The target is heat shock protein 15 from Paracoccus: MTDSPDGLRLDKWLFFARVFKSRAIAVERVEGGGVRVNDQPCNKPGKLVRPGDRVVVSAFGQVRALEITALGQRRGPATEAQALYHDLDEPA

The starting antibody Fv, with heavy (HC) and light (LC) chains each numbered sequentially, is: VH: EVQLVQSGAEVKKPGSSVKVSCKASGGTFSLSAISWVRQAPGQGLEWMGGIGLIDGDTNYAQKFQGRVTITADESTSTAYMELSSLRSEDTAVYYCARKDYFSREQSVSWGQGTLVTVSS VL: NFMLTQPHSVSESPGKTVTISCTRSSGSISKYHVYWYQQRPGSAPTTVIYRNSERPSGVPDRFSGSIDSSSNSASLTISGLKTEDEADYYCQSFDYSIGMTVFGGGTKLTVL

Modelled complex:
């Protein structure tokens, strides 16, 4: 199920976290340059991400900054997905 | 301090196009998003679309899809909104708004507005 | 898709407190940040609250924002009302999961 014990592919994480509605869209946005990981451009959908990593996403004419708090095991309901990250522009 | 300065007022005929510019200073332009919002006389704020400046990804409100084009030029820190096939109902003040995700203050900054009048 | 509903107008006396509501029609109000904008007549909007409850520099602390998950609404509260607070107020939210930016219809605040 998981790609590795301590990491998850960026495209899968974006899908599990409900950042994108499909994995194909997540792959497309990563390959298209719409995602940064820890302040560096990332065009590799298979890059492994871990809790503590910061992901910046461009989509829908907007930019969103997220800190990964968990990798998840599936694309669950919205409340489960929200538990996978801390939105860096959310209230403390 | 983030500042947005828009191009001047325009008077246009029905059926023509208008292109409004929004020059940004301060913050990190490439890490921000620019939205375009209009306000017809006596009306509320209406979102038209936006552009994420990391990769130029755009999104448009369905009402304006096909008539609006939003672009940006990173070398001049300027965003543009072009609205085509103008009609009298497009008479409004057009605003740009900028959200920076990596500045000290993650607030939204607004341009001063550009009045576009569409009349025969 | 969703709407943000605000009262059309509110009024209150100088020195008093007013609360302007912003109710989300579907989906959770608390999932994405709510912003509040003030627009005085003839002027561009300015941000008075970002990220639900934060004030930009220069906004007095008598402006506050909050979220109420049980009523699925956001609120802008202005205490110690001054005549200069008379303006239109708009809430705004962006639902990143569907790519939808929504403004509330606006609330005209009259300070009597």
């Amino acid at each position: 199920m998981t790609d590795s014990p301590d990491g998850l592919r960026l495209d899968k994480w974006l899908f599990f976290a409900r950042v994108f509605k499909s994995r194909a869209i997540a792959v497309e946005r990563v390959e298209g340059g719409g995602v940064r990981v820890n302040d560096q451009p990332c065009n590799k959908p298979g890059k492994l991400v871990r809790p503590g990593d910061r992901v910046v996403v461009s989509a829908f004419g907007q930019v969103r900054a997220l800190e990964i708090t968990a990798l998840g095991q599936r694309r669950g309901p919205a409340t489960e997905a929200q538990a996978l990250y801390h939105d860096l522009d959310e209230p403390a | 301090e983030v500042q947005l300065v828009q191009s001047g007022a325009e008077v246009k005929k029905p059926g023509s196009s208008v292109k409004v510019s929004c020059k940004a200073s301060g913050g990190t332009f490439s890490l921000s998003a620019i939205s375009w919002v209009r306000q017809a006389p006596g009306q509320g704020l209406e979102w038209m679309g936006g552009i994420g400046l990391i990769d130029g990804d755009t999104n448009y409100a369905q009402k304006f899809q096909g008539r609006v084009t939003i672009t940006a030029d990173e070398s001049t820190s300027t965003a543009y909104m072009e609205l085509s096939s103008l009609r009298s109902e497009d008479t409004a003040v057009y605003y740009c708004a900028r959200k920076d995700y990596f500045s000290r203050e993650q607030s939204v900054s607004w341009g001063q507005g550009t009045l576009v009048t569409v009349s025969s | 898709n969703f709407m943000l509903t605000q009262p059309h107008s509110v009024s209150e006396s100088p020195g008093k407190t007013v609360t302007i509501s912003c109710t989300r029609s579907s989906g959770s109000i608390s999932k994405y940040h709510v912003y509040w904008y003030q627009q005085r007549p003839g002027s561009a909007p300015t941000t008075v609250i970002y990220r639900n409850s934060e004030r930009p520099s220069g906004v007095p602390d008598r402006f506050s924002g909050s979220i109420d998950s049980s009523s699925n609404s956001a609120s802008l509260t202005i205490s110690g009302l001054k005549t200069e607070d008379e303006a239109d107020y708009y809430c705004q939210s962006f639902d990143y999961s569907i790519g939808m930016t929504v403004f509330g219809g606006g609330t005209k605040l009259t300070v009597l």

Nothing here is measured: every structure and outcome is a computed prediction.

The first mutant changes HC glycine 50, which grazes target Gly61, to aspartate. The substitution is predicted to reduce affinity, so the starting Fv remains the working design. No reliable pose emerges, but a charged side chain may fit poorly so near the target's backbone.

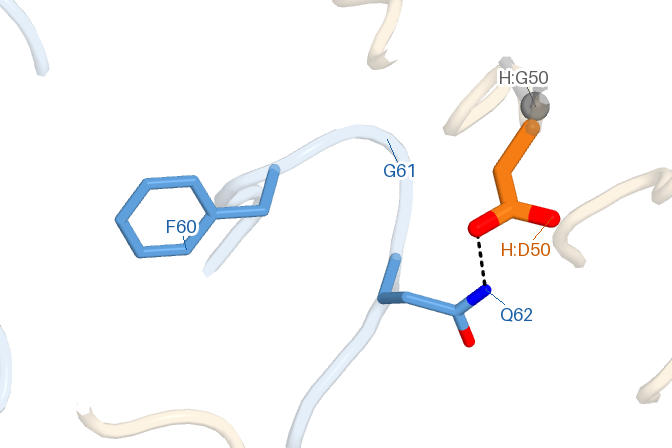
HC glycine 50 to aspartate, with the old residue in gray, the new in orange, and target Phe60, Gly61 and Gln62 in blue. Here and below, any dashes link polar atoms that lie close in one sampled model; the text goes by what most predictions agree on, which may be fewer bonds.

Next, HC asparagine 59, which rests against target Phe60, becomes valine. In this model, the replacement appears to weaken binding and is dropped. The complex cannot be placed with confidence, so contacts offer no explanation.

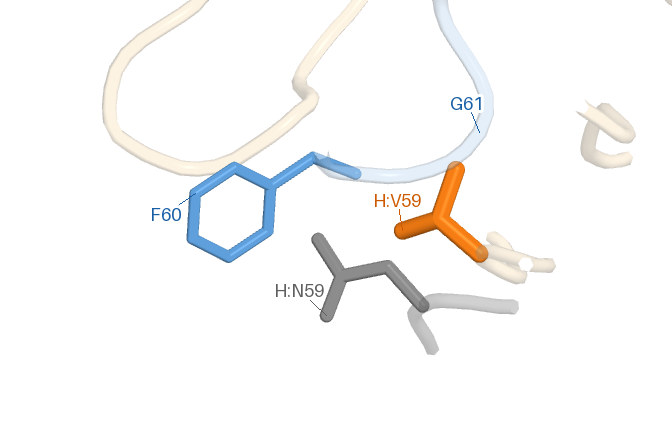
HC asparagine 59 to valine, beside target Phe60 and Gly61.

HC isoleucine 54 and HC phenylalanine 102 both change to aspartate. The isoleucine lies against target Gly34, Ser58 and Val63, and the phenylalanine against target Val56. Predicted affinity declines, and neither is kept. The pose is uncertain; burying carboxylates against valines is probably costly, though either replacement could be responsible.

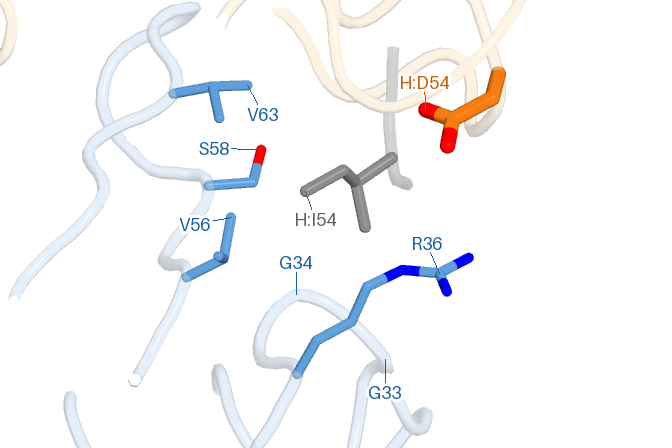
HC isoleucine 54 to aspartate, overlaid on the earlier pose near target Gly34, Val56, Ser58 and Val63.

HC tyrosine 101 to isoleucine alters a CDR-H3 residue that contacts target Val63 and Arg64 and hydrogen-bonds to the Val63 backbone. The replacement helps modelled binding and enters the working design. Isoleucine settles against target Val56 and Val63, while LC Tyr96 leaves target Gln62. A compact aliphatic group seems to suit these strand valines well enough to outweigh the lost hydrogen bond.

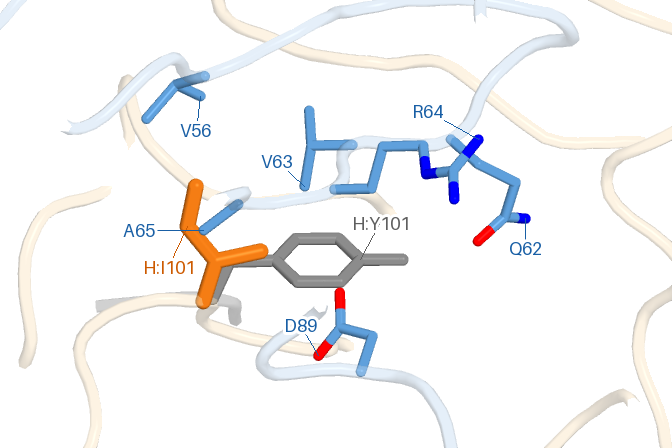
HC tyrosine 101 to isoleucine, with target Val56, Val63 and Arg64.

HC alanine 33 to histidine comes with HC glycine 50 to leucine. The alanine sits against target Gln62, and the glycine skims target Gly61. This mutant is predicted to perform far worse than the working design and is discarded. No dependable pose results; the added bulk may keep the antibody from approaching this turn.

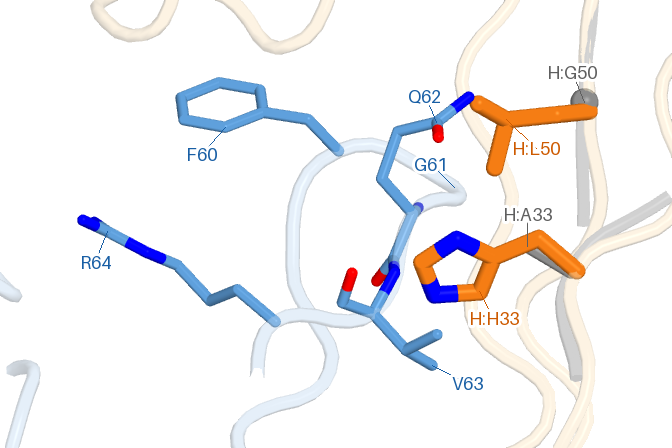
HC alanine 33 to histidine and glycine 50 to leucine, overlaid on the earlier pose near target Gly61 and Gln62.

HC glutamine 106, in slight contact with target Leu88 and Asp89, becomes lysine. With this swap, the antibody is expected to bind much like the working design, so glutamine stays. Lysine reaches target Asp89 and Glu90 and hydrogen-bonds to the Glu90 backbone. The cost of ordering a flexible side chain may cancel those gains.

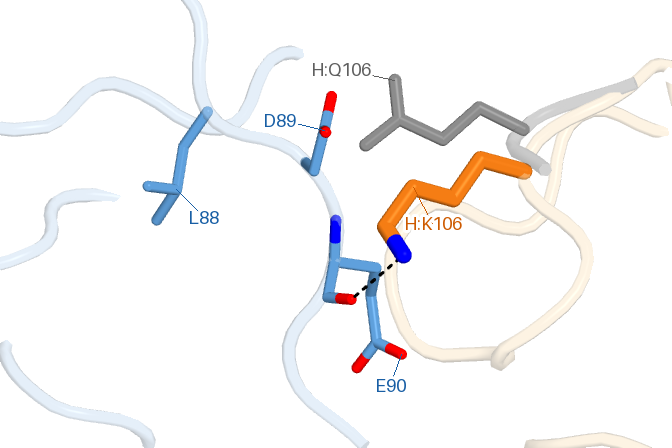
HC glutamine 106 to lysine, with target Leu88, Asp89 and Glu90.

HC aspartate 55 to glycine removes a side chain that forms a salt bridge with target Arg29, touches Gly34 and hydrogen-bonds to Ser58. The substitution enhances predicted affinity and is carried forward. Glycine only brushes target Gly32 through Gly34, but the backbones of HC Gly52 and Ile54 now bond to target Ser58. Although some packing elsewhere is lost, glycine plausibly lets CDR-H2 settle into a better fit.

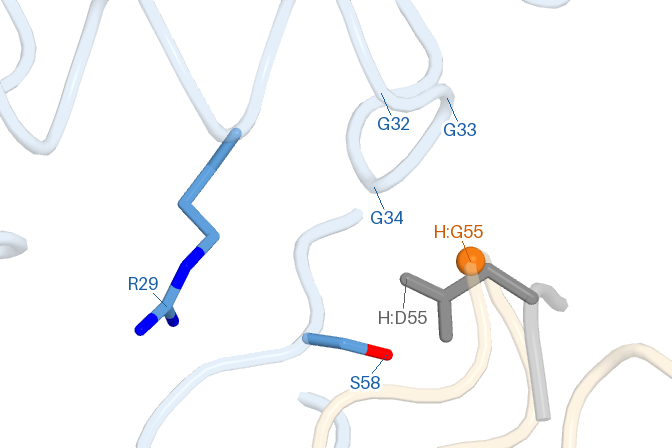
HC aspartate 55 to glycine, with target Arg29, Gly34 and Ser58.

In the same loop, HC isoleucine 51 to valine accompanies HC glycine 52 to tyrosine. The isoleucine lightly touches target Gly61, and the glycine backbone bonds to target Ser58. In this model, the pair appears to leave binding far worse, and it is set aside. No trustworthy pose is available, but a ring may crowd a spot where the backbone needs to come close.

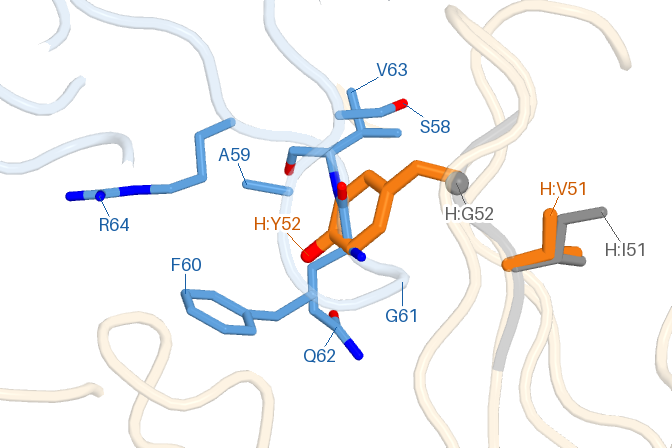
HC isoleucine 51 to valine and glycine 52 to tyrosine, overlaid on the earlier pose along target Ser58 through Arg64.

HC isoleucine 54 to leucine is paired with LC phenylalanine 94 to asparagine. The isoleucine contacts target Gly34 and Val56, its backbone bonding to Ser58, while the phenylalanine leans on target Gln62. Computed affinity improves, and both join the working design. Leucine keeps the isoleucine's contacts and adds target Val35 and Arg36, whereas asparagine scarcely reaches target Gln62. Leucine's shape may cover this patch better, but neither replacement is tested alone.

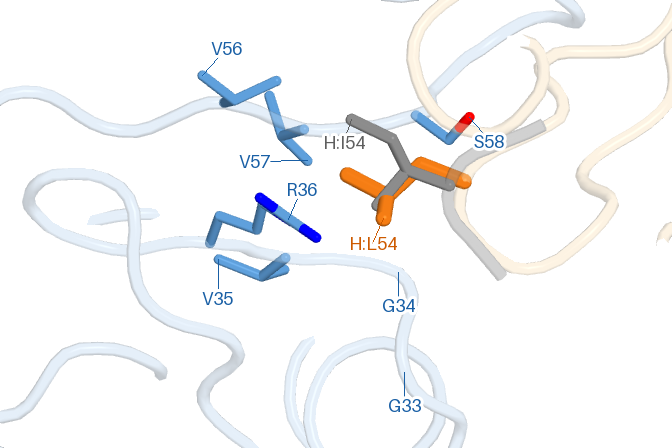
HC isoleucine 54 to leucine, with target Gly34, Val35, Arg36 and Val56.

The next mutant takes HC asparagine 59 to leucine and HC isoleucine 101 to asparagine. The original asparagine touches target Phe60 and bonds to its backbone; the isoleucine now contacts target Val63, Ala65 and Asp89. The pair greatly hurts modelled binding and is rejected. HC Leu59 retains only the packing, while HC Asn101 hydrogen-bonds to target Asp89 and the Val63 backbone. These bonds apparently cannot repay the lost nonpolar contact, the lost backbone bond, or both.

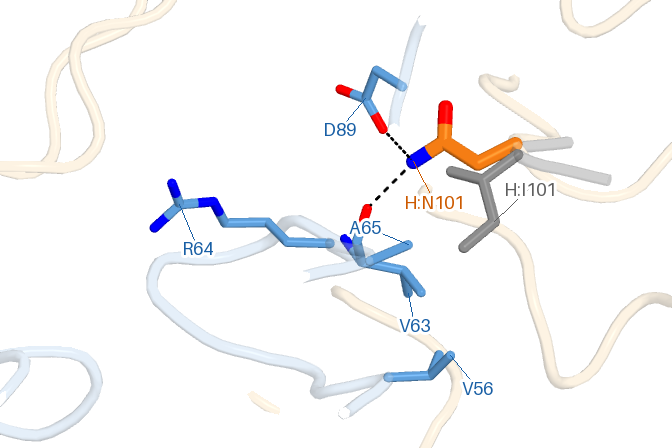
HC isoleucine 101 to asparagine, with target Val63, Ala65 and Asp89.

HC lysine 99 to arginine comes with LC histidine 33 to asparagine. The lysine hardly meets target Asp89; the histidine lies along target Asp89 through Pro91, with hydrogen bonds to Asp89 and Glu90. This mutant is predicted to outperform the working design and takes its place. Arginine forms a salt bridge with target Asp89 and bonds to the Val63 backbone, while asparagine preserves the histidine's hydrogen bonding with less packing. Arginine's broad guanidinium group may help by linking strand and tail, though the credit cannot be divided.

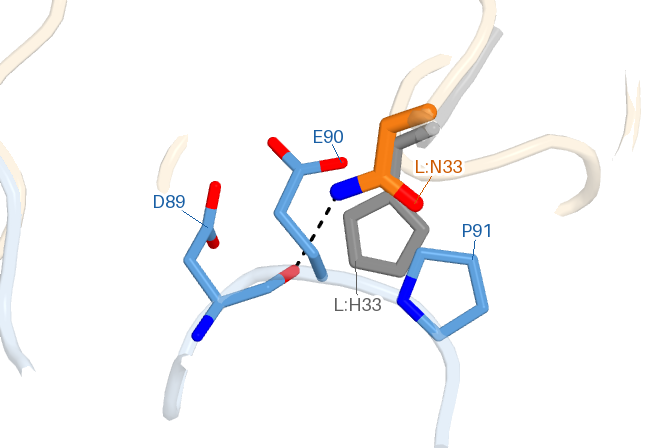
LC histidine 33 to asparagine, with target Asp89, Glu90 and Pro91.

HC isoleucine 101, resting on target Val63, changes to glutamate, and LC tyrosine 96, against target Gln62, Arg64 and Glu90, changes to arginine. With both swapped in, the antibody is expected to bind much more weakly, so neither stays. Glutamate still touches target Val63. Arginine gains salt bridges with target Asp87 and Asp89 but sits near the like-charged Arg64. That repulsion, or a carboxylate against a valine, may outweigh the gains.

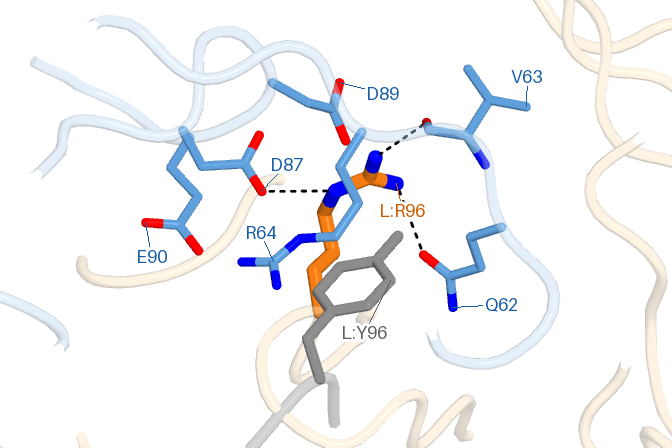
LC tyrosine 96 to arginine, with target Gln62, Arg64, Asp87 and Asp89.

HC leucine 54 to threonine is combined with HC aspartate 57 to asparagine. The leucine covers target Gly34 through Arg36 and Val56; the aspartate pairs with target Arg29 and contacts Ser58 through Gly61. The substitutions sharply reduce predicted affinity and are dropped. Threonine's packing shrinks to target Gly34, and asparagine keeps the aspartate's contacts except the salt bridge. Either loss could matter, as could that of the bridge between LC Arg51 and target Asp89.

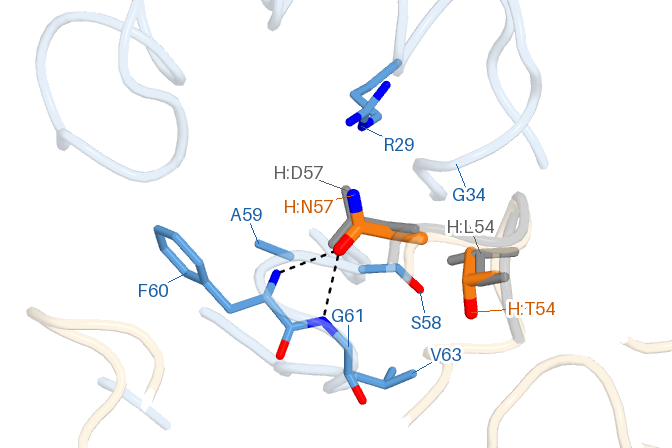
HC leucine 54 to threonine and aspartate 57 to asparagine, with target Arg29, Gly34, Ser58 and Phe60.

LC lysine 31, which hydrogen-bonds to target Gln82, becomes isoleucine. In this model, the replacement appears to worsen binding, so lysine remains. Isoleucine touches the same glutamine but cannot bond to its amide, suggesting that a polar partner is preferred.

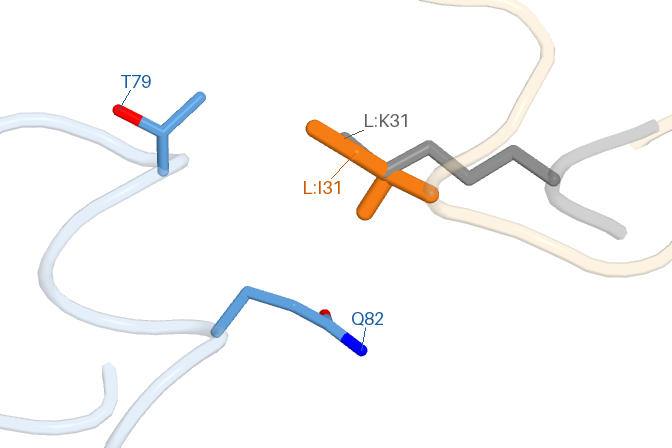
LC lysine 31 to isoleucine, with target Thr79 and Gln82.

HC leucine 54 to arginine accompanies LC asparagine 33 to histidine. The leucine occupies the patch around target Val35 and Val56, and the asparagine bonds to target Asp89 and Glu90. Computed affinity declines steeply, leaving the working design unchanged. The pose shifts: arginine meets target Gly32 and Gly33, histidine lies along the tail again, and HC Ile51 and Gly52 lose backbone bonds to the target. A long, charged side chain probably suits the valine patch poorly, though histidine may contribute.

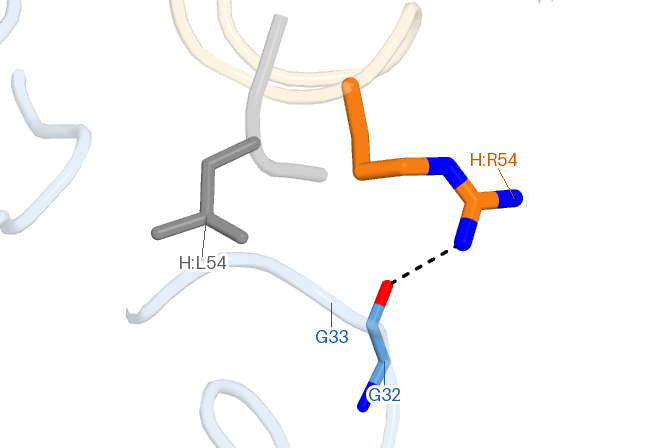
HC leucine 54 to arginine near target Gly32 and Gly33, with the earlier binder overlaid on the new pose.

HC leucine 53, just brushing target Ser58 and Val63, changes to tyrosine, while LC arginine 51, salt-bridged to target Asp89, changes to phenylalanine. The pair badly hurts modelled binding and is not kept. Tyrosine only grazes target Val63, and phenylalanine finds no lasting partner. Likely causes include the missing salt bridge and the loss of hydrogen bonds from HC Gly52 and Asn59.

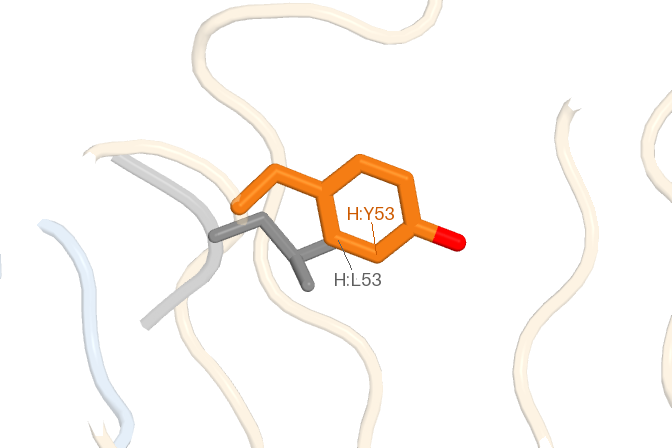
HC leucine 53 to tyrosine, with no target residue near enough to draw.

HC serine 35, in marginal contact with target Gln62, becomes glycine. The mutant is predicted to perform on par with the working design, which keeps serine. Glycine makes no consistent contact, and small gains and losses nearby seem to balance.

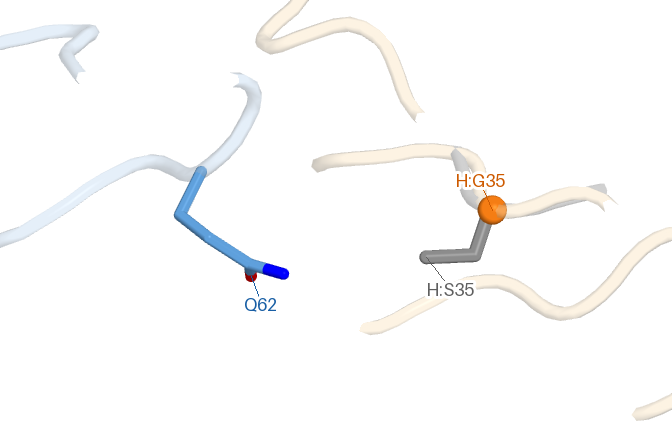
HC serine 35 to glycine, beside target Gln62.

The best design overall carries HC isoleucine 54 to leucine, aspartate 55 to glycine, lysine 99 to arginine and tyrosine 101 to isoleucine, plus LC histidine 33 to asparagine and phenylalanine 94 to asparagine. It has a confidently modelled interface and is predicted to bind far better than the starting Fv.

Its sequence is: VH: EVQLVQSGAEVKKPGSSVKVSCKASGGTFSLSAISWVRQAPGQGLEWMGGIGLLGGDTNYAQKFQGRVTITADESTSTAYMELSSLRSEDTAVYYCARRDIFSREQSVSWGQGTLVTVSS VL: NFMLTQPHSVSESPGKTVTISCTRSSGSISKYNVYWYQQRPGSAPTTVIYRNSERPSGVPDRFSGSIDSSSNSASLTISGLKTEDEADYYCQSNDYSIGMTVFGGGTKLTVL

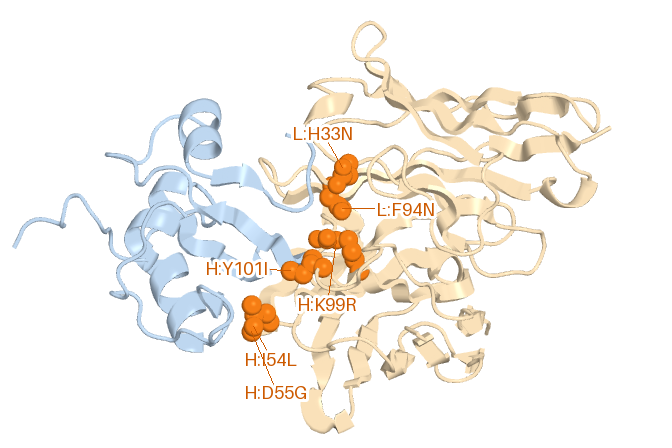
The whole final complex, with the target pale blue, the binder pale orange and the replaced side chains as orange spheres.

The predictions favor aliphatic side chains against target Val35, Val56 and Val63: isoleucine at HC 101 and, on evidence from paired replacements, leucine at HC 54, with HC Phe102 alongside. They also favor glycines at HC 50, 52 and 55 and alanine at HC 33, probably so that CDR-H2 can bring its backbone up to target Ser58 and Gly61.

Around this core, the favored partners are polar. HC Asp57 pairs with target Arg29, HC Asn59 bonds to the backbone of target Phe60, and LC Lys31 bonds to target Gln82. HC Arg99 and LC Arg51 supply positive charge for target Asp89, while LC Asn33 and Tyr96 contact the same acidic tail. The predictions argue against polar or charged groups on the valine patch, added bulk beside the target's Gly61 turn, and positive charge near target Arg64. Extra contacts alone do not guarantee better predicted binding.